User: The target is a DUF4440 domain-containing protein from the Bacillus cereus group.

Target sequence: MNQLYKSNNMQIILKIYDGLSSSNMNPLLKNLDDNIQWIETTGFPYGGNYNGIESVKLIFSRLESEWDNYKSTAQNYYETTDEQIIIVEGFYSGVYKKTKNPFQANFVHIWKFEDRKIIEFKQCVDSYLVRKVMNP

Starting minibinder: GVRVITEADIEAFLNGLKEARTLDEMQAIIELFIKLNSPLLFGEDDEDESEEEAEAARRARELLAKMWSLFDDAEAAEAAANQ

All structures and binding verdicts here come from computed predictions, not measurements.

Determine whether predicted binding rises after K35R, G43N, A65F and E75R.

Advisor: No, it falls sharply, and the complex cannot be modelled reliably. In the parent, binder Glu75 forms a salt bridge with target Arg62, so arginine here would turn attraction into repulsion. Binder Lys35, Gly43 and Ala65 only graze target Glu54, Asn26 and Ser65, respectively. The charge reversal is a plausible cause, though it is not tested alone. The starting design remains the parent.

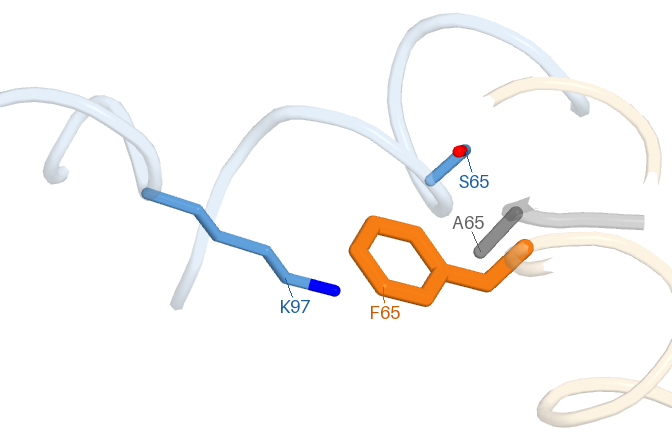
A65F near target Ser65 and Lys97, with the old side chain gray, the new one orange and target residues blue. Here and below, any dashes link polar atoms that lie close in one sampled model; only those that persist from model to model count as bonds in the text.

User: Should Q27L, E31M, E44D and A57R go into the affinity-maturation round?

Advisor: No, they seem to undermine predicted binding. Binder loop residue Glu44 lies against target Leu29 and pairs with Lys57, whereas the shorter aspartate loses both and just brushes Asn26. Binder Leu27 makes less contact with target Leu58 than glutamine does, and Arg57 finds no lasting partner. New contacts from binder Met31 to target Leu58 and from binder Asp45 to target Asn26 apparently fail to compensate.

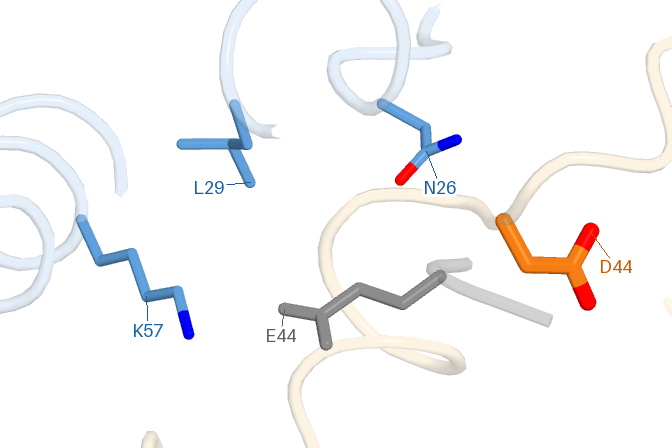
E44D beside target Asn26, Leu29 and Lys57.

User: Would you expect I34V, R61M, D72T and E75V to help this binder engage the target?

Advisor: No, they should hinder engagement badly, and no dependable binding mode emerges. The set removes the charges behind the salt bridges from binder Arg61 to target Glu64 and from binder Asp72 and Glu75 to target Arg62. It also trims binder Ile34, which rests on target Lys57, Leu58 and Ser61. No single loss can be blamed.

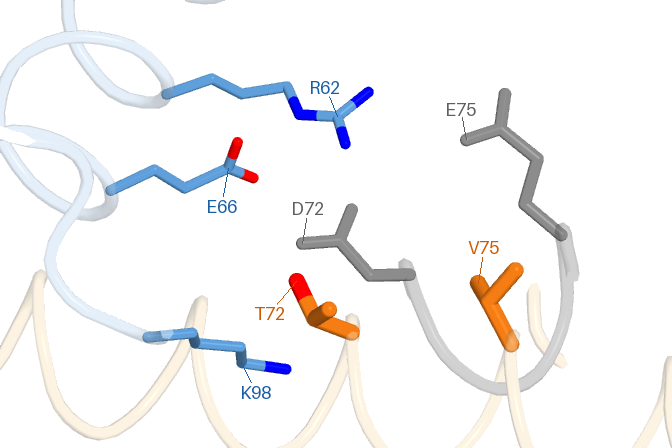
D72T and E75V with target Arg62, Glu66 and Lys98.

User: Is the variant with E31A, F71V and E75L worth pursuing for binding?

Advisor: No, it is predicted to bind much worse, with no trustworthy placement. On the binder's third helix, Phe71 lies against target Arg62 while Glu75 pairs with its charge. Valine offers less surface and leucine no charge, so the hold on that arginine probably suffers. Binder Glu31 has only glancing contact with target Glu54 and Leu58 to lose.

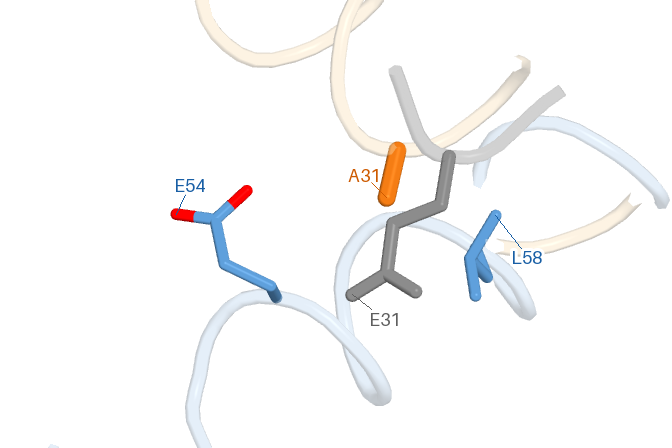
E31A near target Glu54 and Leu58.

User: Determine whether predicted binding rises after F42L.

Advisor: No, it drops steeply, and the binder's position becomes uncertain. Phe42, on the binder's second helix, nestles against target Met25, Leu29 and Lys57. Leucine is also hydrophobic but lacks the broad, flat ring. Since this is the only change, the patch appears to need a good fit in size and shape as well as a nonpolar partner.

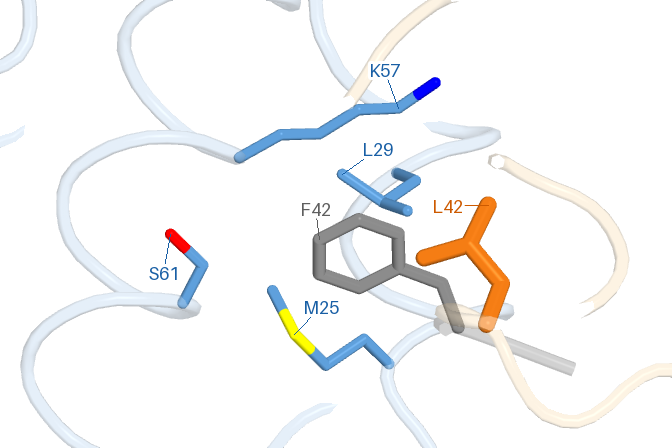
F42L laid onto the parent's pose, with target Met25, Leu29, Lys57 and Ser61.

User: Should E31Y, E44Q and D46I go into the maturation round?

Advisor: No, they seem to undermine binding severely, and the predicted complex is unreliable. In the binder's loop, Gln44 cannot keep glutamate's salt bridge to target Lys57, and the Ile46 side chain cannot replace aspartate's hydrogen bond to target Asn26. Binder Tyr31 adds bulk near target Glu54 and Leu58. Any of these could contribute.

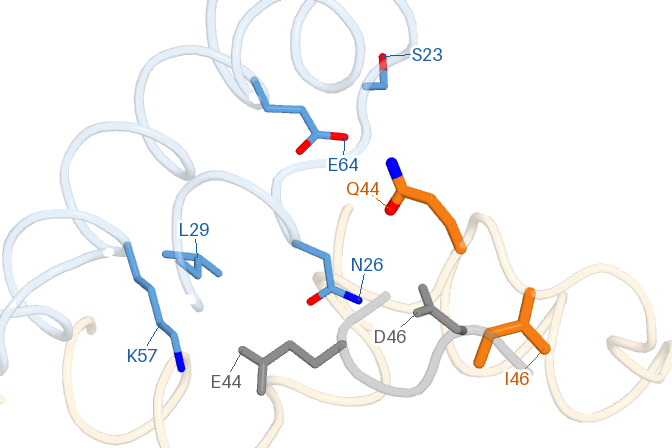
E44Q and D46I on the parent's pose, near target Asn26, Leu29 and Lys57.

User: Would you expect Q27H, I34L and R61E to help engagement?

Advisor: No, they should hinder it greatly, leaving no convincing arrangement. R61E puts a negative charge where the binder's arginine pairs with target Glu64, which likely causes repulsion. The other changes reshape binder Gln27 and Ile34, both in contact with target Leu58, and their share of the damage is unknown.

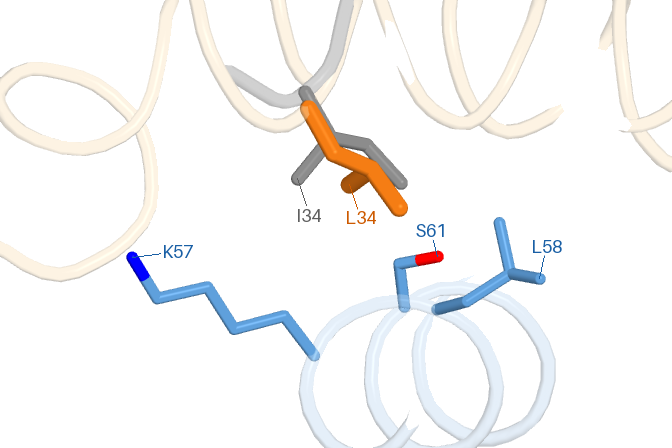
I34L overlaid on the parent's pose, with target Lys57, Leu58 and Ser61.

User: Is the variant with E31K, F42W, D46M and E75Q worth pursuing?

Advisor: No, its predicted binding is much worse, despite some new contacts. Binder Lys31 meets target Glu54 and hydrogen bonds to Ser55, Trp42 keeps phenylalanine's partners and adds target Ser61, and binder Ile30 reaches target Leu58. However, binder Met46 loses the bond to target Asn26, Gln75 only skims target Arg62, and Glu44 loses its salt bridge to target Lys57. The polar losses may outweigh the added packing.

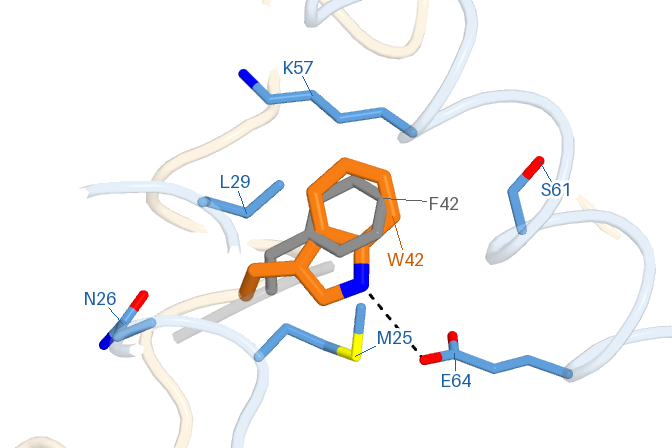
F42W among target Met25, Leu29, Lys57 and Ser61.

User: Determine whether predicted binding rises after D46Y, R61E, L64N and W68Y.

Advisor: No, it falls a long way, with no credible model of the complex. Binder Trp68 sits against target Leu58 and Arg62 and hydrogen bonds to Ser61, a combination the smaller tyrosine may not reproduce. Binder Leu64, also touching target Ser61, turns polar. Meanwhile, binder Asp46 is removed from target Asn26 and the charge facing target Glu64 is reversed again, so the cause stays open.

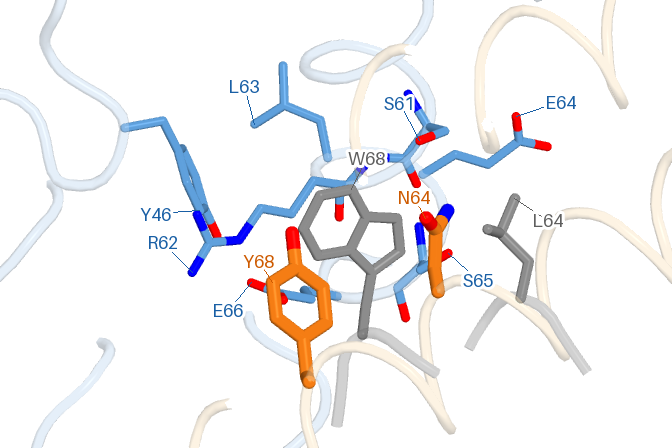
W68Y and L64N placed on the parent's pose, near target Ser61, Arg62, Glu64 and Ser65.

User: Should D72T go into the maturation round?

Advisor: Yes, it seems to boost predicted binding. Binder Asp72 forms a salt bridge with target Arg62 but also sits close to the like charge of Glu66. Neutral threonine hydrogen bonds to both, so relief from repulsion probably outweighs the lost bridge. This also suggests that the earlier set containing D72T suffers from its other changes. The variant becomes the parent.

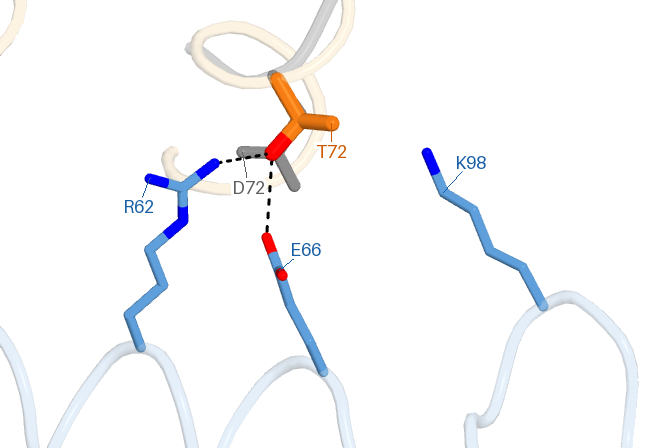
D72T with target Arg62, Glu66 and Lys98.

User: Would you expect Q27E to help engagement?

Advisor: No, predicted engagement seems about the same. Binder residue 27, on the second helix, leans on target Leu58 as either glutamine or glutamate. Their shapes are similar, and the charge appears to matter little here. The parent keeps Gln27.

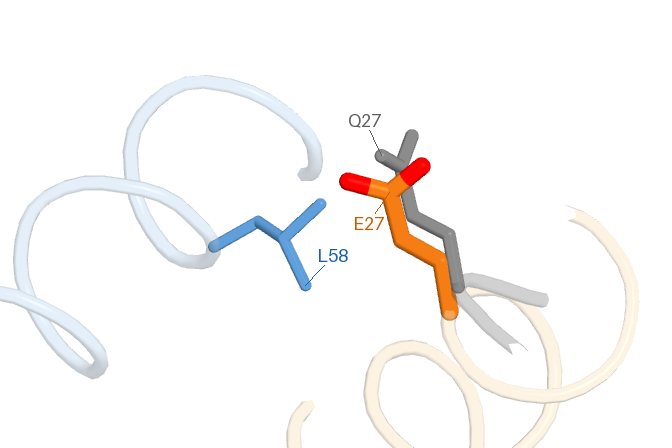
Q27E next to target Leu58.

User: Is the L41H variant worth pursuing?

Advisor: No, it is predicted to bind far worse, and its placement is unreliable. Binder Leu41 has no persistent target contact, so the contacts do not explain this. A more polar residue might disturb the binder's own packing beside Phe42, but that is conjecture.

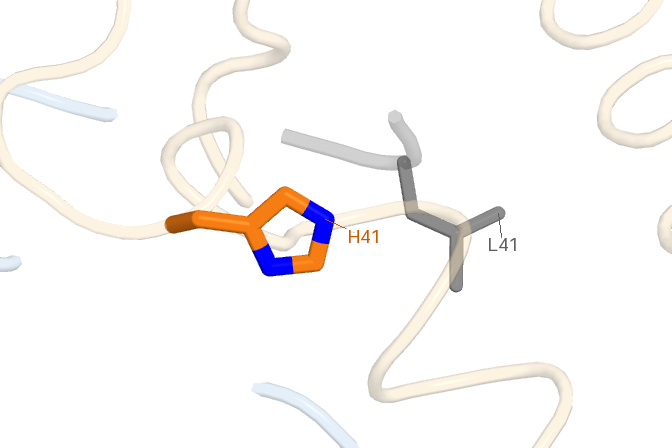
L41H laid onto the parent's pose, with no target residue close enough to draw.

User: Determine whether predicted binding rises after F42D, E44Y, W68L and T72E.

Advisor: No, it falls heavily, and no well-defined complex is found. The binder loses the Phe42 ring against target Met25 and Lys57, and the Trp68 ring against target Leu58, Ser61 and Arg62. Binder Tyr44 cannot form the salt bridge to target Lys57, and Glu72 restores a negative charge near target Glu66. Each is a plausible liability.

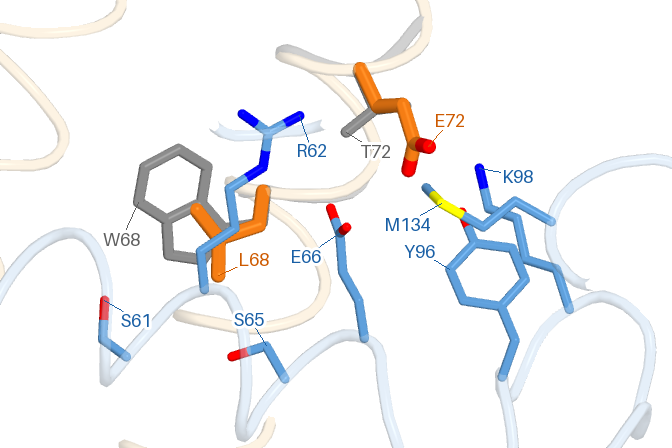
W68L and T72E on the parent's pose, near target Ser61, Arg62, Ser65 and Glu66.

User: Should E31D, I34M, A65E and E75Y go into the maturation round?

Advisor: No, they seem to undermine predicted binding drastically, leaving the docking in doubt. E75Y gives up the salt bridge to target Arg62. Binder residues 31 and 34, both against target Leu58 in this parent, change shape, and a long acidic side chain replaces binder Ala65 beside target Ser65. Their effects cannot be separated.

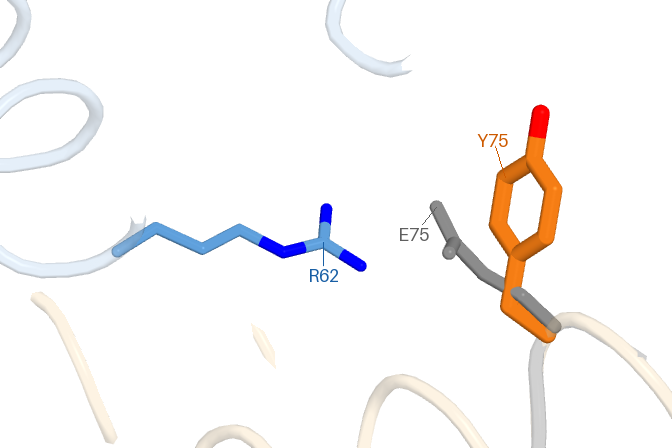
E75Y beside target Arg62.

User: Would you expect E19N, A65D and D73E to help engagement?

Advisor: Yes, they should help. Where binder Ala65 only grazes target Ser65, aspartate settles against it and forms a hydrogen bond, so a short polar side chain may suit this spot. Binder Arg61 also gains packing against target Glu64. Binder Glu44 trades its salt bridge with target Lys57 for a hydrogen bond to Asn26, and D73E loses a salt bridge to target Lys98. Binder residue 19 stays off the interface. Asp65 is a likely contributor but is not tested alone, and all three changes enter the parent.

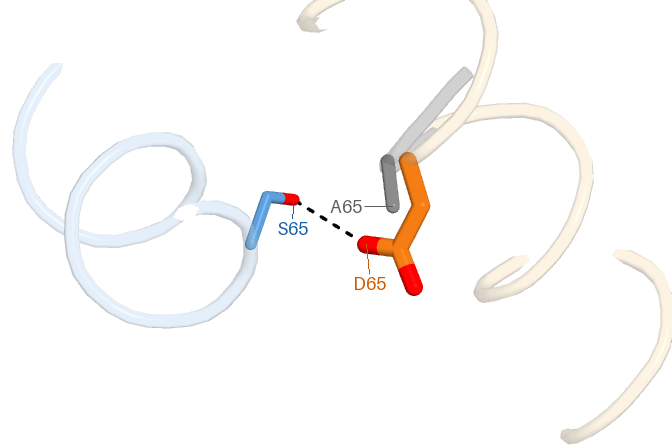
A65D beside target Ser65.

User: Is the variant with Q27E, E31R, L64M and T72G worth pursuing?

Advisor: Yes, it is predicted to bind better. Binder Glu31 touches the similarly charged target Glu54, whereas arginine hydrogen bonds to Ser55 and lies along Ser55 and Leu58. Binder Met64 sits more firmly on target Ser61 than leucine does, and Trp68 gains packing there too. Binder Glu27 keeps the contact with target Leu58.

Binder Gly72 gives up threonine's hydrogen bonds, and Arg61 loses one to target Ser65. The gain despite this fits the idea that position 72 mainly benefits from being uncharged. No single change can take the credit, and all four are kept.

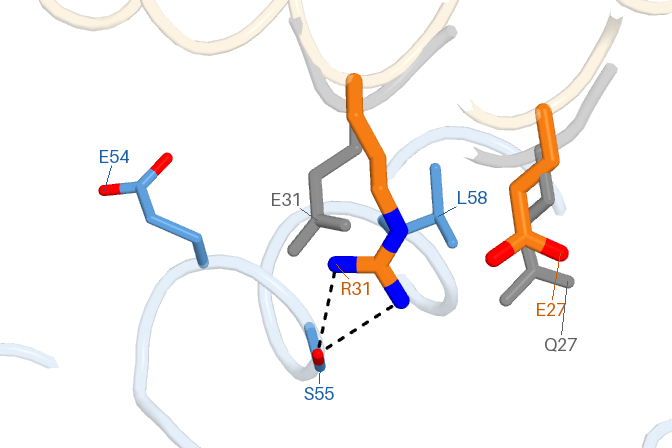
E31R and Q27E with target Glu54, Ser55 and Leu58.

User: Which design is best overall, and what does this target want from a binder?

Advisor: The design just described is best, with a confidently modelled interface and far better predicted binding than the start. It carries E19N, Q27E, E31R, L64M, A65D, D72G and D73E.

Final sequence: GVRVITEADIEAFLNGLKNARTLDEMEAIIRLFIKLNSPLLFGEDDEDESEEEAEAARRARELMDKMWSLFGEAEAAEAAANQ

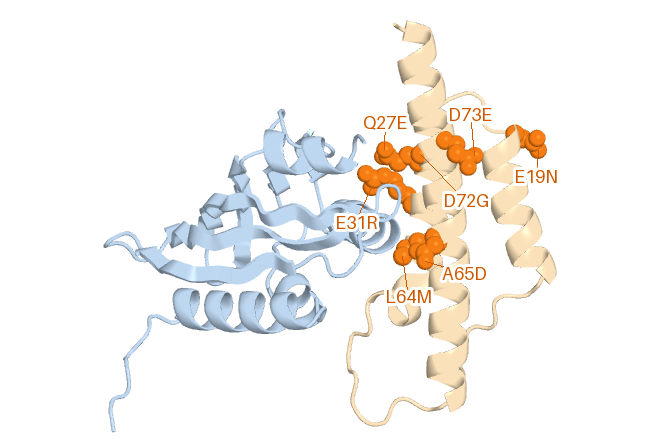
The final complex, with the target pale blue, the binder pale orange and side chains that differ from the start as orange spheres.

The predictions favor two binder helices covering the target's helical stretch from Ser55 to Ser65, along with Met25 and Leu29. On the binder's second helix, they favor Phe42 against target Met25, Leu29 and Lys57, Ile34 against Lys57 and Leu58, and Ser38 hydrogen bonding to Lys57. On the third, binder Trp68 spans target Leu58, Ser61, Arg62 and Ser65. Binder Phe71 and acidic Glu75 hold target Arg62, while basic Arg61 pairs with target Glu64.

Around that core, they favor an uncharged binder residue 72 near target Glu66 and accept glutamine or glutamate at 27. Binder Arg31, Met64 and Asp65 look suitable, though their support comes only from combined changes.

The clearest things to avoid are leucine at binder position 42 and histidine at 41, each predicted to be very damaging alone. Replacing binder Ile34, Arg61, Trp68 or Glu75 also looks risky, as every design that does so fares much worse in the predictions, although always alongside other changes.